Interviewer: What is the starting design, and how does it sit? The target is the late competence development protein ComFB: MYVVKNLMEEVVQKYYEKIIDELDVCKCEKCKADVMALALNRLPPRYCVTEEGKMYVKLKELEIQFEIDIIAALAAAAYIVKNNMRHEERDCKNEM

The binder is a nanobody, numbered sequentially rather than by an antibody scheme: EVQLVESGGGLVQAGGSLRLSCVASGITVETSRLAWYRQPPGNERDWVATIVIQLPLYADSVKGRFTVSRDNAKNTLYLQMNSLEPEDTATYYCWDNDNKIWGQGTLVTVSS

Predicted starting complex, target first:
Amino acid sequence: MYVVKNLMEEVVQKYYEKIIDELDVCKCEKCKADVMALALNRLPPRYCVTEEGKMYVKLKELEIQFEIDIIAALAAAAYIVKNNMRHEERDCKNEM
Amino acid sequence: EVQLVESGGGLVQAGGSLRLSCVASGITVETSRLAWYRQPPGNERDWVATIVIQLPLYADSVKGRFTVSRDNAKNTLYLQMNSLEPEDTATYYCWDNDNKIWGQGTLVTVSS
């Protein structure tokens, strides 16, 4: 089955997991989603046609080409979420 | 016209320290998105560290051991490497993300 996907979504999530502990931002699912959305909107999409088993090769090539741009987008997104978030970490622990 | 010159590599025993320098010309280190990468022998280049929006960021494998910094007066990016391990053996490169330019690299060899 051929599926069209924006590979940037998977790469950005991979880098989020690599650097999130360096970013001073809440890690709850709500804040994670906000950071991911803001970062993706700062990055060009990379649509491709995928089949299971081929995706990780294209993912690797994409990572090499855009790595610092992705890291910068995540850092900027985390800064925005941190400064626009007015809840304590206790509130984040109440997520579903 | 943009040039990045790395220096400070060498042979060091495990547990030792080195400081790498990347002297830039044609760009301003303070306002540029620069990063350190490394390429172990026979492998791909991997990201090591960068400064983004005044925040130093590190790959997990070097976190707590390496420190990235810059000296704007000398237009130089630094990588302080402490508690070196044999797995840190690689050629270290300075990367200018804005202009897509690599330096020539400096070799670090960590012996056990």

Designer: All structures and outcomes here are computed predictions, with no experiment behind them. The nanobody lies across a mostly helical surface. Its Arg33 in CDR1 and Lys100 in CDR3 form salt bridges with target Asp69, to which its Asn97 hydrogen-bonds. CDR2 meets target Glu22, Ala72 and Ala76. From the framework, Tyr37 hydrogen-bonds to target Glu67, Trp47 rests on target Ile19, Glu67 and Ile71, and Lys63 pairs with target Glu22.

Interviewer: The first step changes the binder by Thr50Tyr/Leu57Phe/Tyr58Leu/Asn97Ala. What happens?

Designer: Thr50 grazes target Ile71, Leu57 and, faintly, Tyr58 touch target Glu22, and Asn97 meets target Ile68 and Asp69. Predicted binding is reduced. No reliable pose emerges, so the lost Asn97 hydrogen bond is only a possible cause.

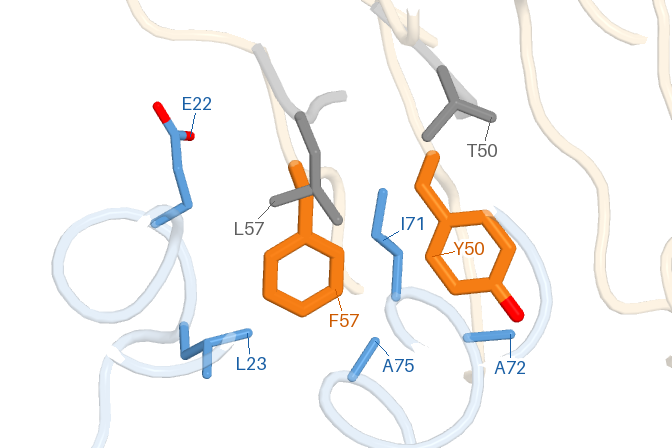
Leu57Phe and Thr50Tyr, with old side chains gray and new ones orange, near target Glu22, Leu23 and Ile71 in blue. Here and below, any dashes link polar atoms that lie close in one sampled model; some don't hold up in repeat predictions, and the text doesn't count them.

Interviewer: Back on the starting design, what about Leu57His/Trp95Val?

Designer: Leu57 leans on target Glu22, while Trp95 in CDR3 skims target Ile68. The variant ranks worse and cannot be placed with confidence. Both changes remove hydrophobic surface, which may matter.

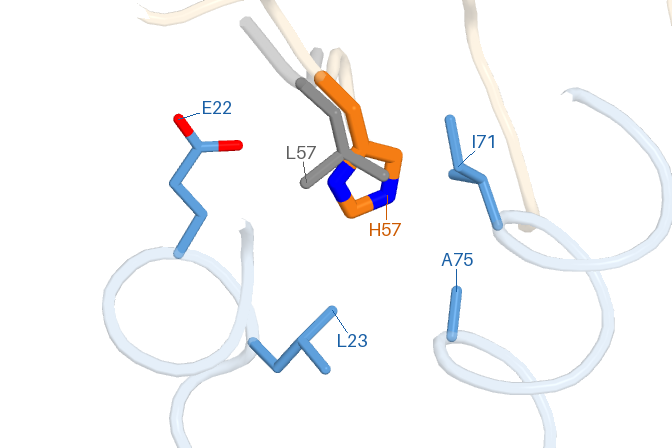
Leu57His beside target Glu22, Leu23, Ile71 and Ala75.

Interviewer: And Ile53Val/Pro56His, both in CDR2?

Designer: Ile53 sits against target Ala76, and Pro56 just reaches target Glu22. The predicted effect is negative, with the pose uncertain. Valine has less reach, and removing proline could loosen the loop.

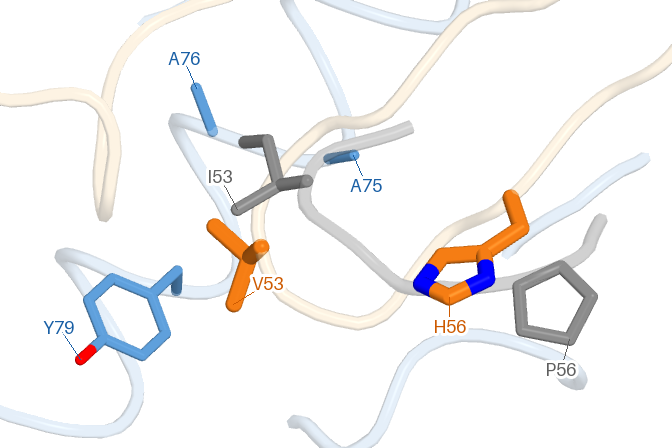
Ile53Val and Pro56His with target Ala75, Ala76 and Tyr79.

Interviewer: How does Thr50Trp/Leu55Ile/Leu57Ser/Asn97Gln fare?

Designer: Thr50 brushes target Ile71, and Leu55 target Glu22 and Leu23. Leu57 rests on target Glu22, and Asn97 bonds to target Asp69. This is inferior by the score, and its contacts are unresolved. Glutamine keeps the amide but might overshoot the aspartate, while tryptophan might crowd position 50.

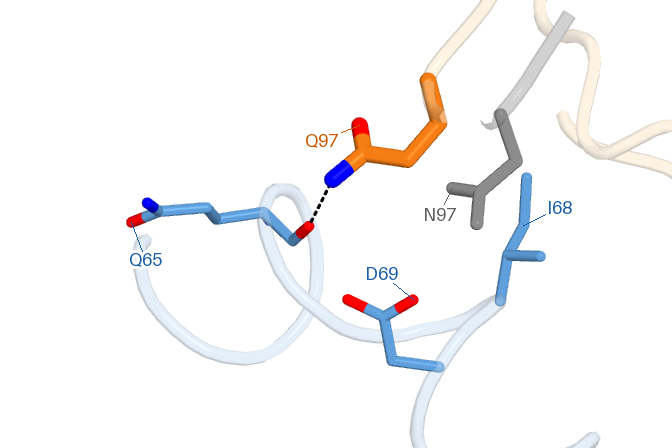
Asn97Gln near target Gln65, Ile68 and Asp69.

Interviewer: What of Ala35Leu/Pro56Ser/Leu57Tyr/Asn97Asp?

Designer: Ala35 in CDR1 and Asn97 both contact target Ile68, while Pro56 and Leu57 lie by target Glu22. It is predicted to bind worse. There is no dependable pose, but an aspartate at 97 would plausibly repel target Asp69.

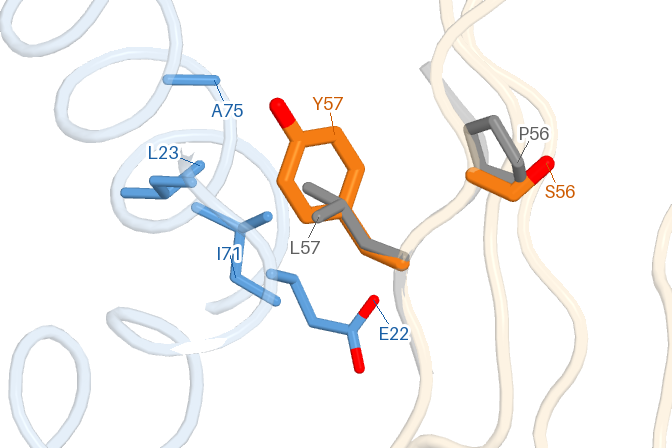
Leu57Tyr and Pro56Ser laid onto the earlier pose, near target Glu22, Leu23 and Ile71.

Interviewer: What does Leu55Asn/Tyr58His do?

Designer: Both old CDR2 residues make only glancing contact with target Glu22, and Leu55 also with target Leu23. Predicted binding is greatly improved, and this becomes the running best. His58 lies against target Glu22 and hydrogen-bonds to it through both backbone and side chain, while Asn55 only brushes target Leu23.

Elsewhere, binder Arg33, Trp47 and Val52 gain packing against target Ala72, Ile68 and Ala75, respectively. The Lys63 salt bridge goes, as does a contact between binder Glu44 and target Lys60. A compact hydrogen-bond donor suits a glutamate, so His58 is a plausible contributor, though neither change is tested alone.

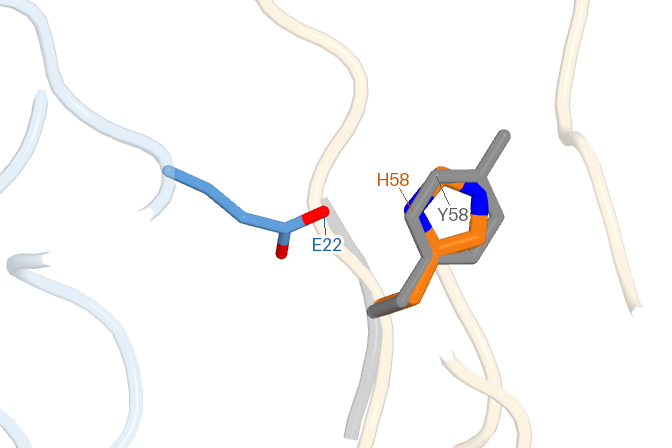
Tyr58His beside target Glu22.

Interviewer: With that pair carried forward, what about His58Tyr/Asn97Ile?

Designer: His58 hydrogen-bonds to target Glu22, and Asn97 to target Asp69. The variant ranks far worse than the running best and has no trustworthy placement. It probably disturbs both polar anchors at once.

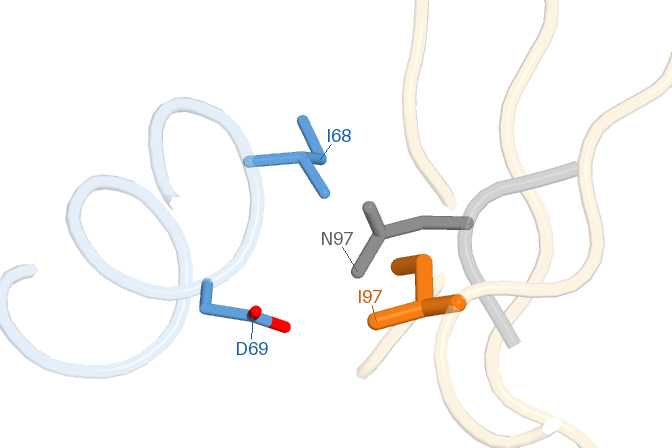
Asn97Ile with target Ile68 and Asp69.

Interviewer: And Ala35Asp/Thr50Met/Val52Leu/Pro56Lys?

Designer: Ala35 meets target Ile68, and Val52 covers target Ala72 and Ala75. Thr50 and Pro56 skim target Ile71 and Glu22. The predicted effect is strongly negative. The new contacts are unknown, but burying aspartate against an isoleucine would be costly.

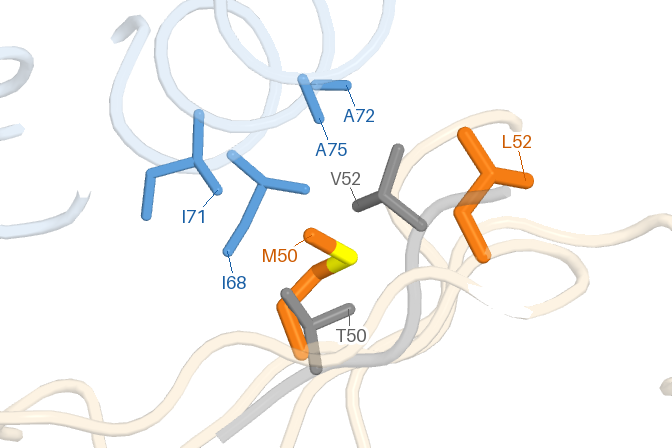
Val52Leu and Thr50Met laid onto the earlier pose, with target Ile68, Ile71, Ala72 and Ala75.

Interviewer: How about Arg33Lys/Asn97Ile?

Designer: Arg33 rests on target Ala72, and Asn97 engages target Ile68 and Asp69. Predicted binding is sharply reduced, leaving no clear pose. Lysine preserves the charge, whereas isoleucine's side chain cannot hydrogen-bond, which makes it the likelier cause.

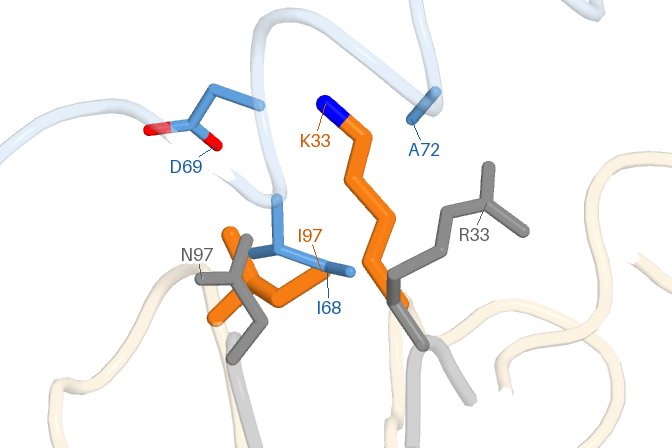
Asn97Ile and Arg33Lys near target Ile68, Asp69 and Ala72.

Interviewer: At the same positions, what does Arg33Gly/Asn97Ser give?

Designer: The same contacts with target Ala72, Ile68 and Asp69 are involved. It is far inferior by the score, with uncertain geometry. Glycine offers no side chain for packing, and serine may be too short to replace the amide.

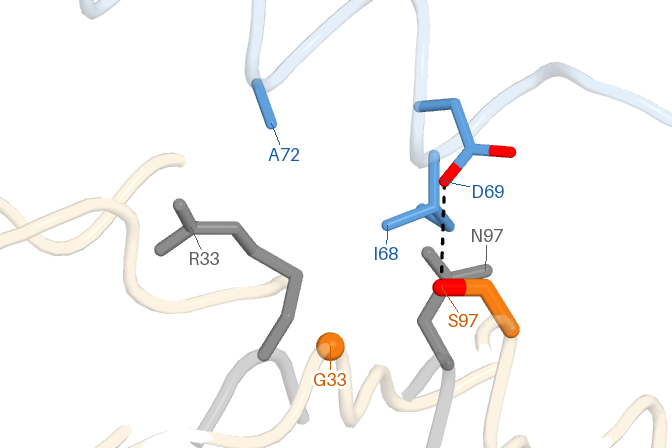
Asn97Ser and Arg33Gly near target Ile68, Asp69 and Ala72.

Interviewer: What happens with Thr50Val/Ile53Val/Pro56His/Asn97Arg?

Designer: In the running best, Ile53 touches target Ala76 and Tyr79, Asn97 bonds to target Asp69, and Thr50 and Pro56 graze target Ile71 and Glu22. The variant is predicted to bind much worse, and no pose is convincing. Arginine complements aspartate in charge but may be too long here.

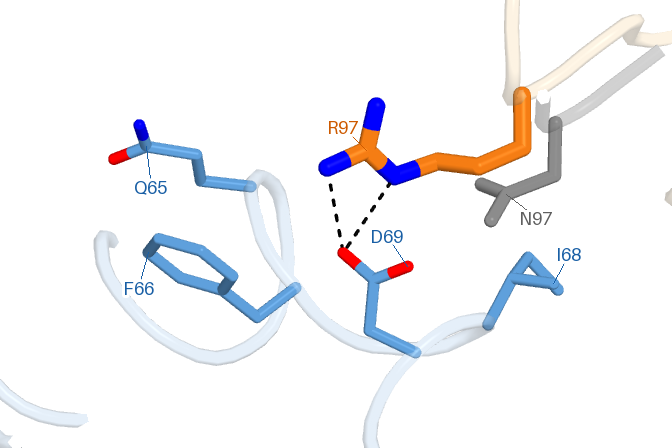
Asn97Arg among target Gln65, Phe66, Ile68 and Asp69.

Interviewer: And with Ala35Tyr/Thr50Leu/Leu57Ile/Asn97Tyr?

Designer: Ala35 and Asn97 sit against target Ile68, Thr50 near target Ile71, and Leu57 on target Glu22 and Leu23. This ranks far worse. Without a reliable structure, crowding of Ile68 by the new rings remains a guess.

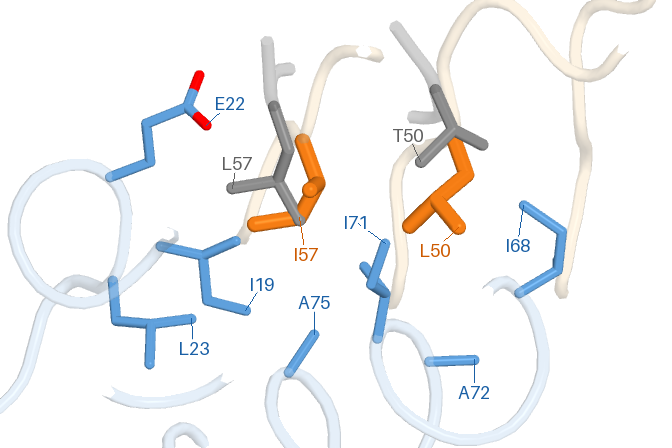
Leu57Ile and Thr50Leu with target Glu22, Leu23, Ile68 and Ile71.

Interviewer: What about Asn55Thr/Asn97Tyr?

Designer: Asn55 lightly touches target Leu23, and Asn97 holds target Asp69. Predicted binding is greatly reduced, and the placement is doubtful. A bulky ring probably cannot reproduce the small amide's bonding geometry.

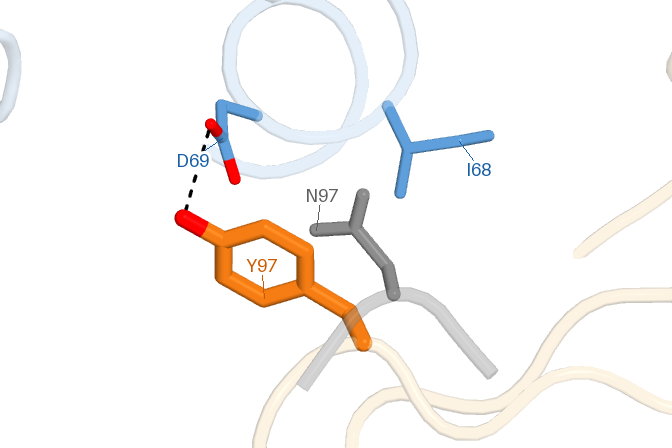
Asn97Tyr beside target Ile68 and Asp69.

Interviewer: How does Arg33Lys/Val52Ile/Ile53Leu/Leu57Met fare?

Designer: Arg33 contacts target Ala72, Val52 target Ala72 and Ala75, Ile53 target Ala76 and Tyr79, and Leu57 target Glu22 and Leu23. The variant ranks better and becomes the running best. Lys33, Ile52 and Leu53 keep their predecessors' partners. Met57 leaves target Glu22 and spans target Ile19, Leu23, Ile71 and Ala75.

Its flexible, unbranched chain seems suited to this hydrophobic patch between the helices, though any of the four changes could contribute. Lys33 being accepted here also points toward Asn97Ile as the trouble in their earlier pairing.

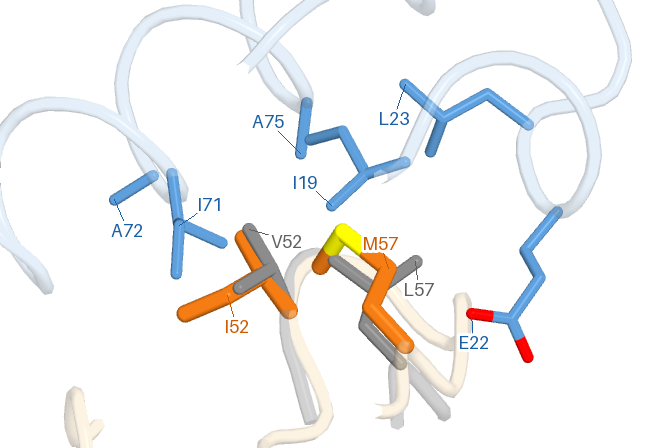
Leu57Met and Val52Ile with target Ile19, Leu23, Ile71, Ala72 and Ala75.

Interviewer: Building on those four, what does Thr50Ser/Ile52Arg/Leu53Phe/Asn97Val do?

Designer: Ile52 and Leu53 cover target Ala72, Ala75, Ala76 and Tyr79, Thr50 skims target Ile71, and Asn97 bonds to target Asp69. The predicted effect is strongly negative, with no settled pose. Arginine likely suits the alanine surface poorly, and valine lacks the amide.

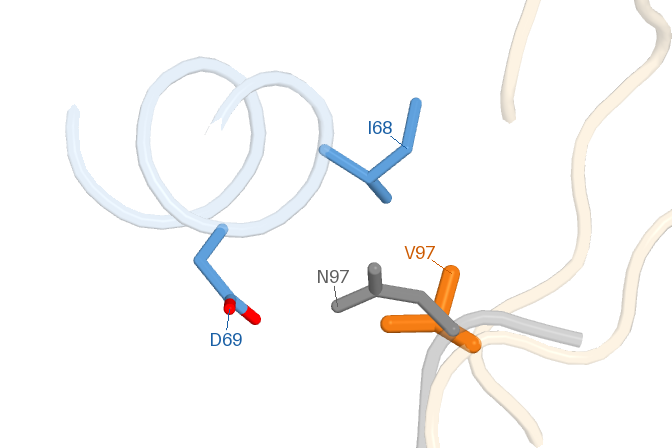
Asn97Val near target Ile68 and Asp69.

Interviewer: And Ala35Asp/Thr50Ile?

Designer: Ala35 lies against target Ile68, and Thr50 hardly reaches target Ile71. It is far inferior by the score. The contacts cannot be read, but a charge facing a hydrophobic side chain is again a suspect.

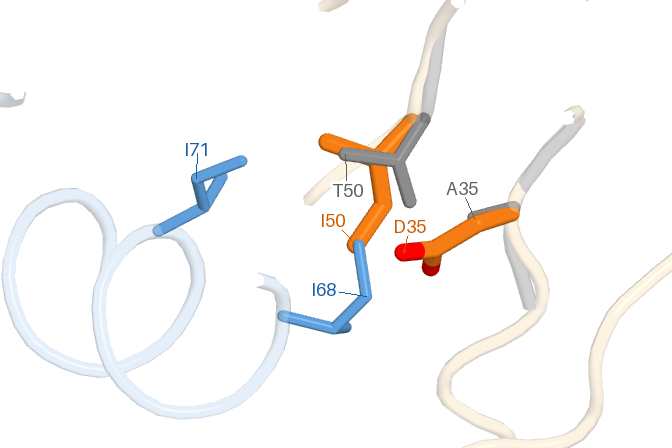
Thr50Ile and Ala35Asp laid onto the earlier pose, with target Ile68 and Ile71.

Interviewer: What of Ile52Val/Asn55Asp/Met57Ala/Asn97Arg?

Designer: Ile52 covers target Ala72 and Ala75, Asn55 now rests on target Leu23, Met57 fills the hydrophobic patch, and Asn97 meets target Asp69. It is predicted to bind far worse and lacks a credible pose. Alanine would leave the patch uncovered, and Asp55 might repel target Glu22.

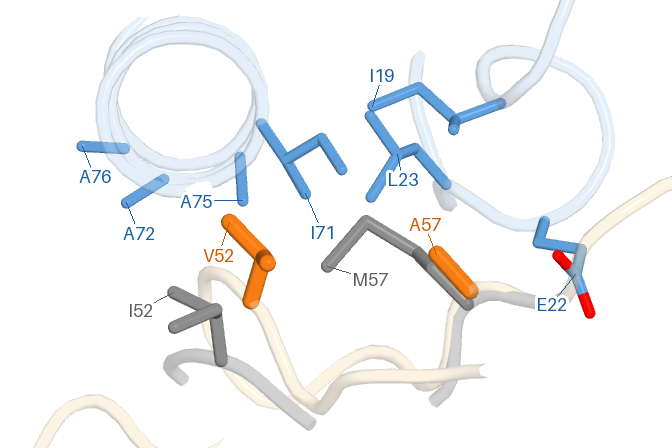
Met57Ala and Ile52Val laid onto the earlier pose, near target Ile19, Leu23, Ile71, Ala72 and Ala75.

Interviewer: How about His58Ile/Asn97Ile?

Designer: The old residues hydrogen-bond to target Glu22 and Asp69. Predicted binding is heavily reduced. The arrangement is unclear, but neither new side chain can donate a hydrogen bond, which probably leaves both acids less well partnered.

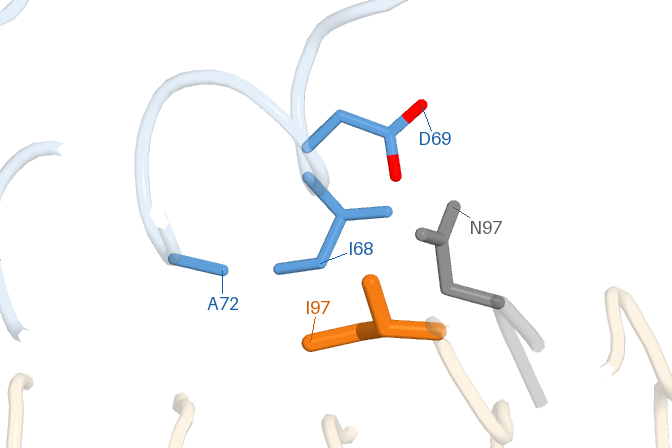
Asn97Ile with target Ile68, Asp69 and Ala72.

Interviewer: What does Leu53Arg/Pro56Asn give?

Designer: Leu53 sits on target Ala76 and Tyr79, and Pro56 grazes target Glu22. The variant ranks worse. Arg53 loses Ala76 and only brushes Tyr79, Asn56 stays marginal, and binder Ile52 loses target Ala75. The thinner hydrophobic packing likely explains the drop.

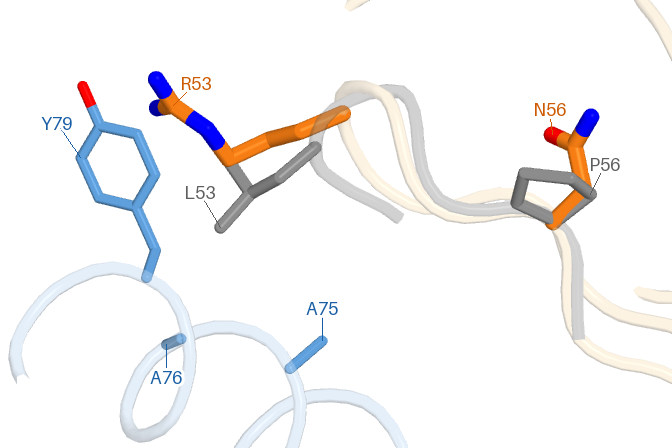
Leu53Arg and Pro56Asn near target Ala75, Ala76 and Tyr79.

Interviewer: Which design is best overall?

Designer: The one carrying Arg33Lys/Val52Ile/Ile53Leu/Leu55Asn/Leu57Met/Tyr58His: EVQLVESGGGLVQAGGSLRLSCVASGITVETSKLAWYRQPPGNERDWVATIILQNPMHADSVKGRFTVSRDNAKNTLYLQMNSLEPEDTATYYCWDNDNKIWGQGTLVTVSS

It ranks far better than the start, and its predicted interface is moderately confident.

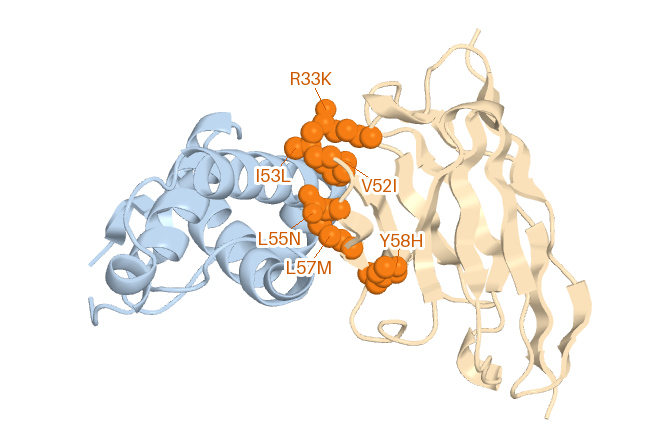
The whole final complex, target pale blue and binder pale orange, with side chains that differ from the start as orange spheres.

Interviewer: So what does this target want from a binder?

Designer: The predictions favor hydrophobic packing flanked by hydrogen bonds to the target's acids. On the binder, that means aliphatic residues at 52 and 53 over target Ala72, Ala75, Ala76 and Tyr79, and a flexible methionine at 57 between the helices. His58 partners target Glu22, and Asn97 partners target Asp69. Framework Tyr37 and Trp47 cover target Glu67 and Ile68, while Lys33 and Asn55 rest on target Ala72 and Leu23.

They disfavor arginine at 52 or 53, and bulk or charge in place of Ala35. Every variant replacing Asn97, Thr50 or Pro56 also ranks lower. Those changes always come with others, so keeping these residues is a cautious choice rather than a proven requirement.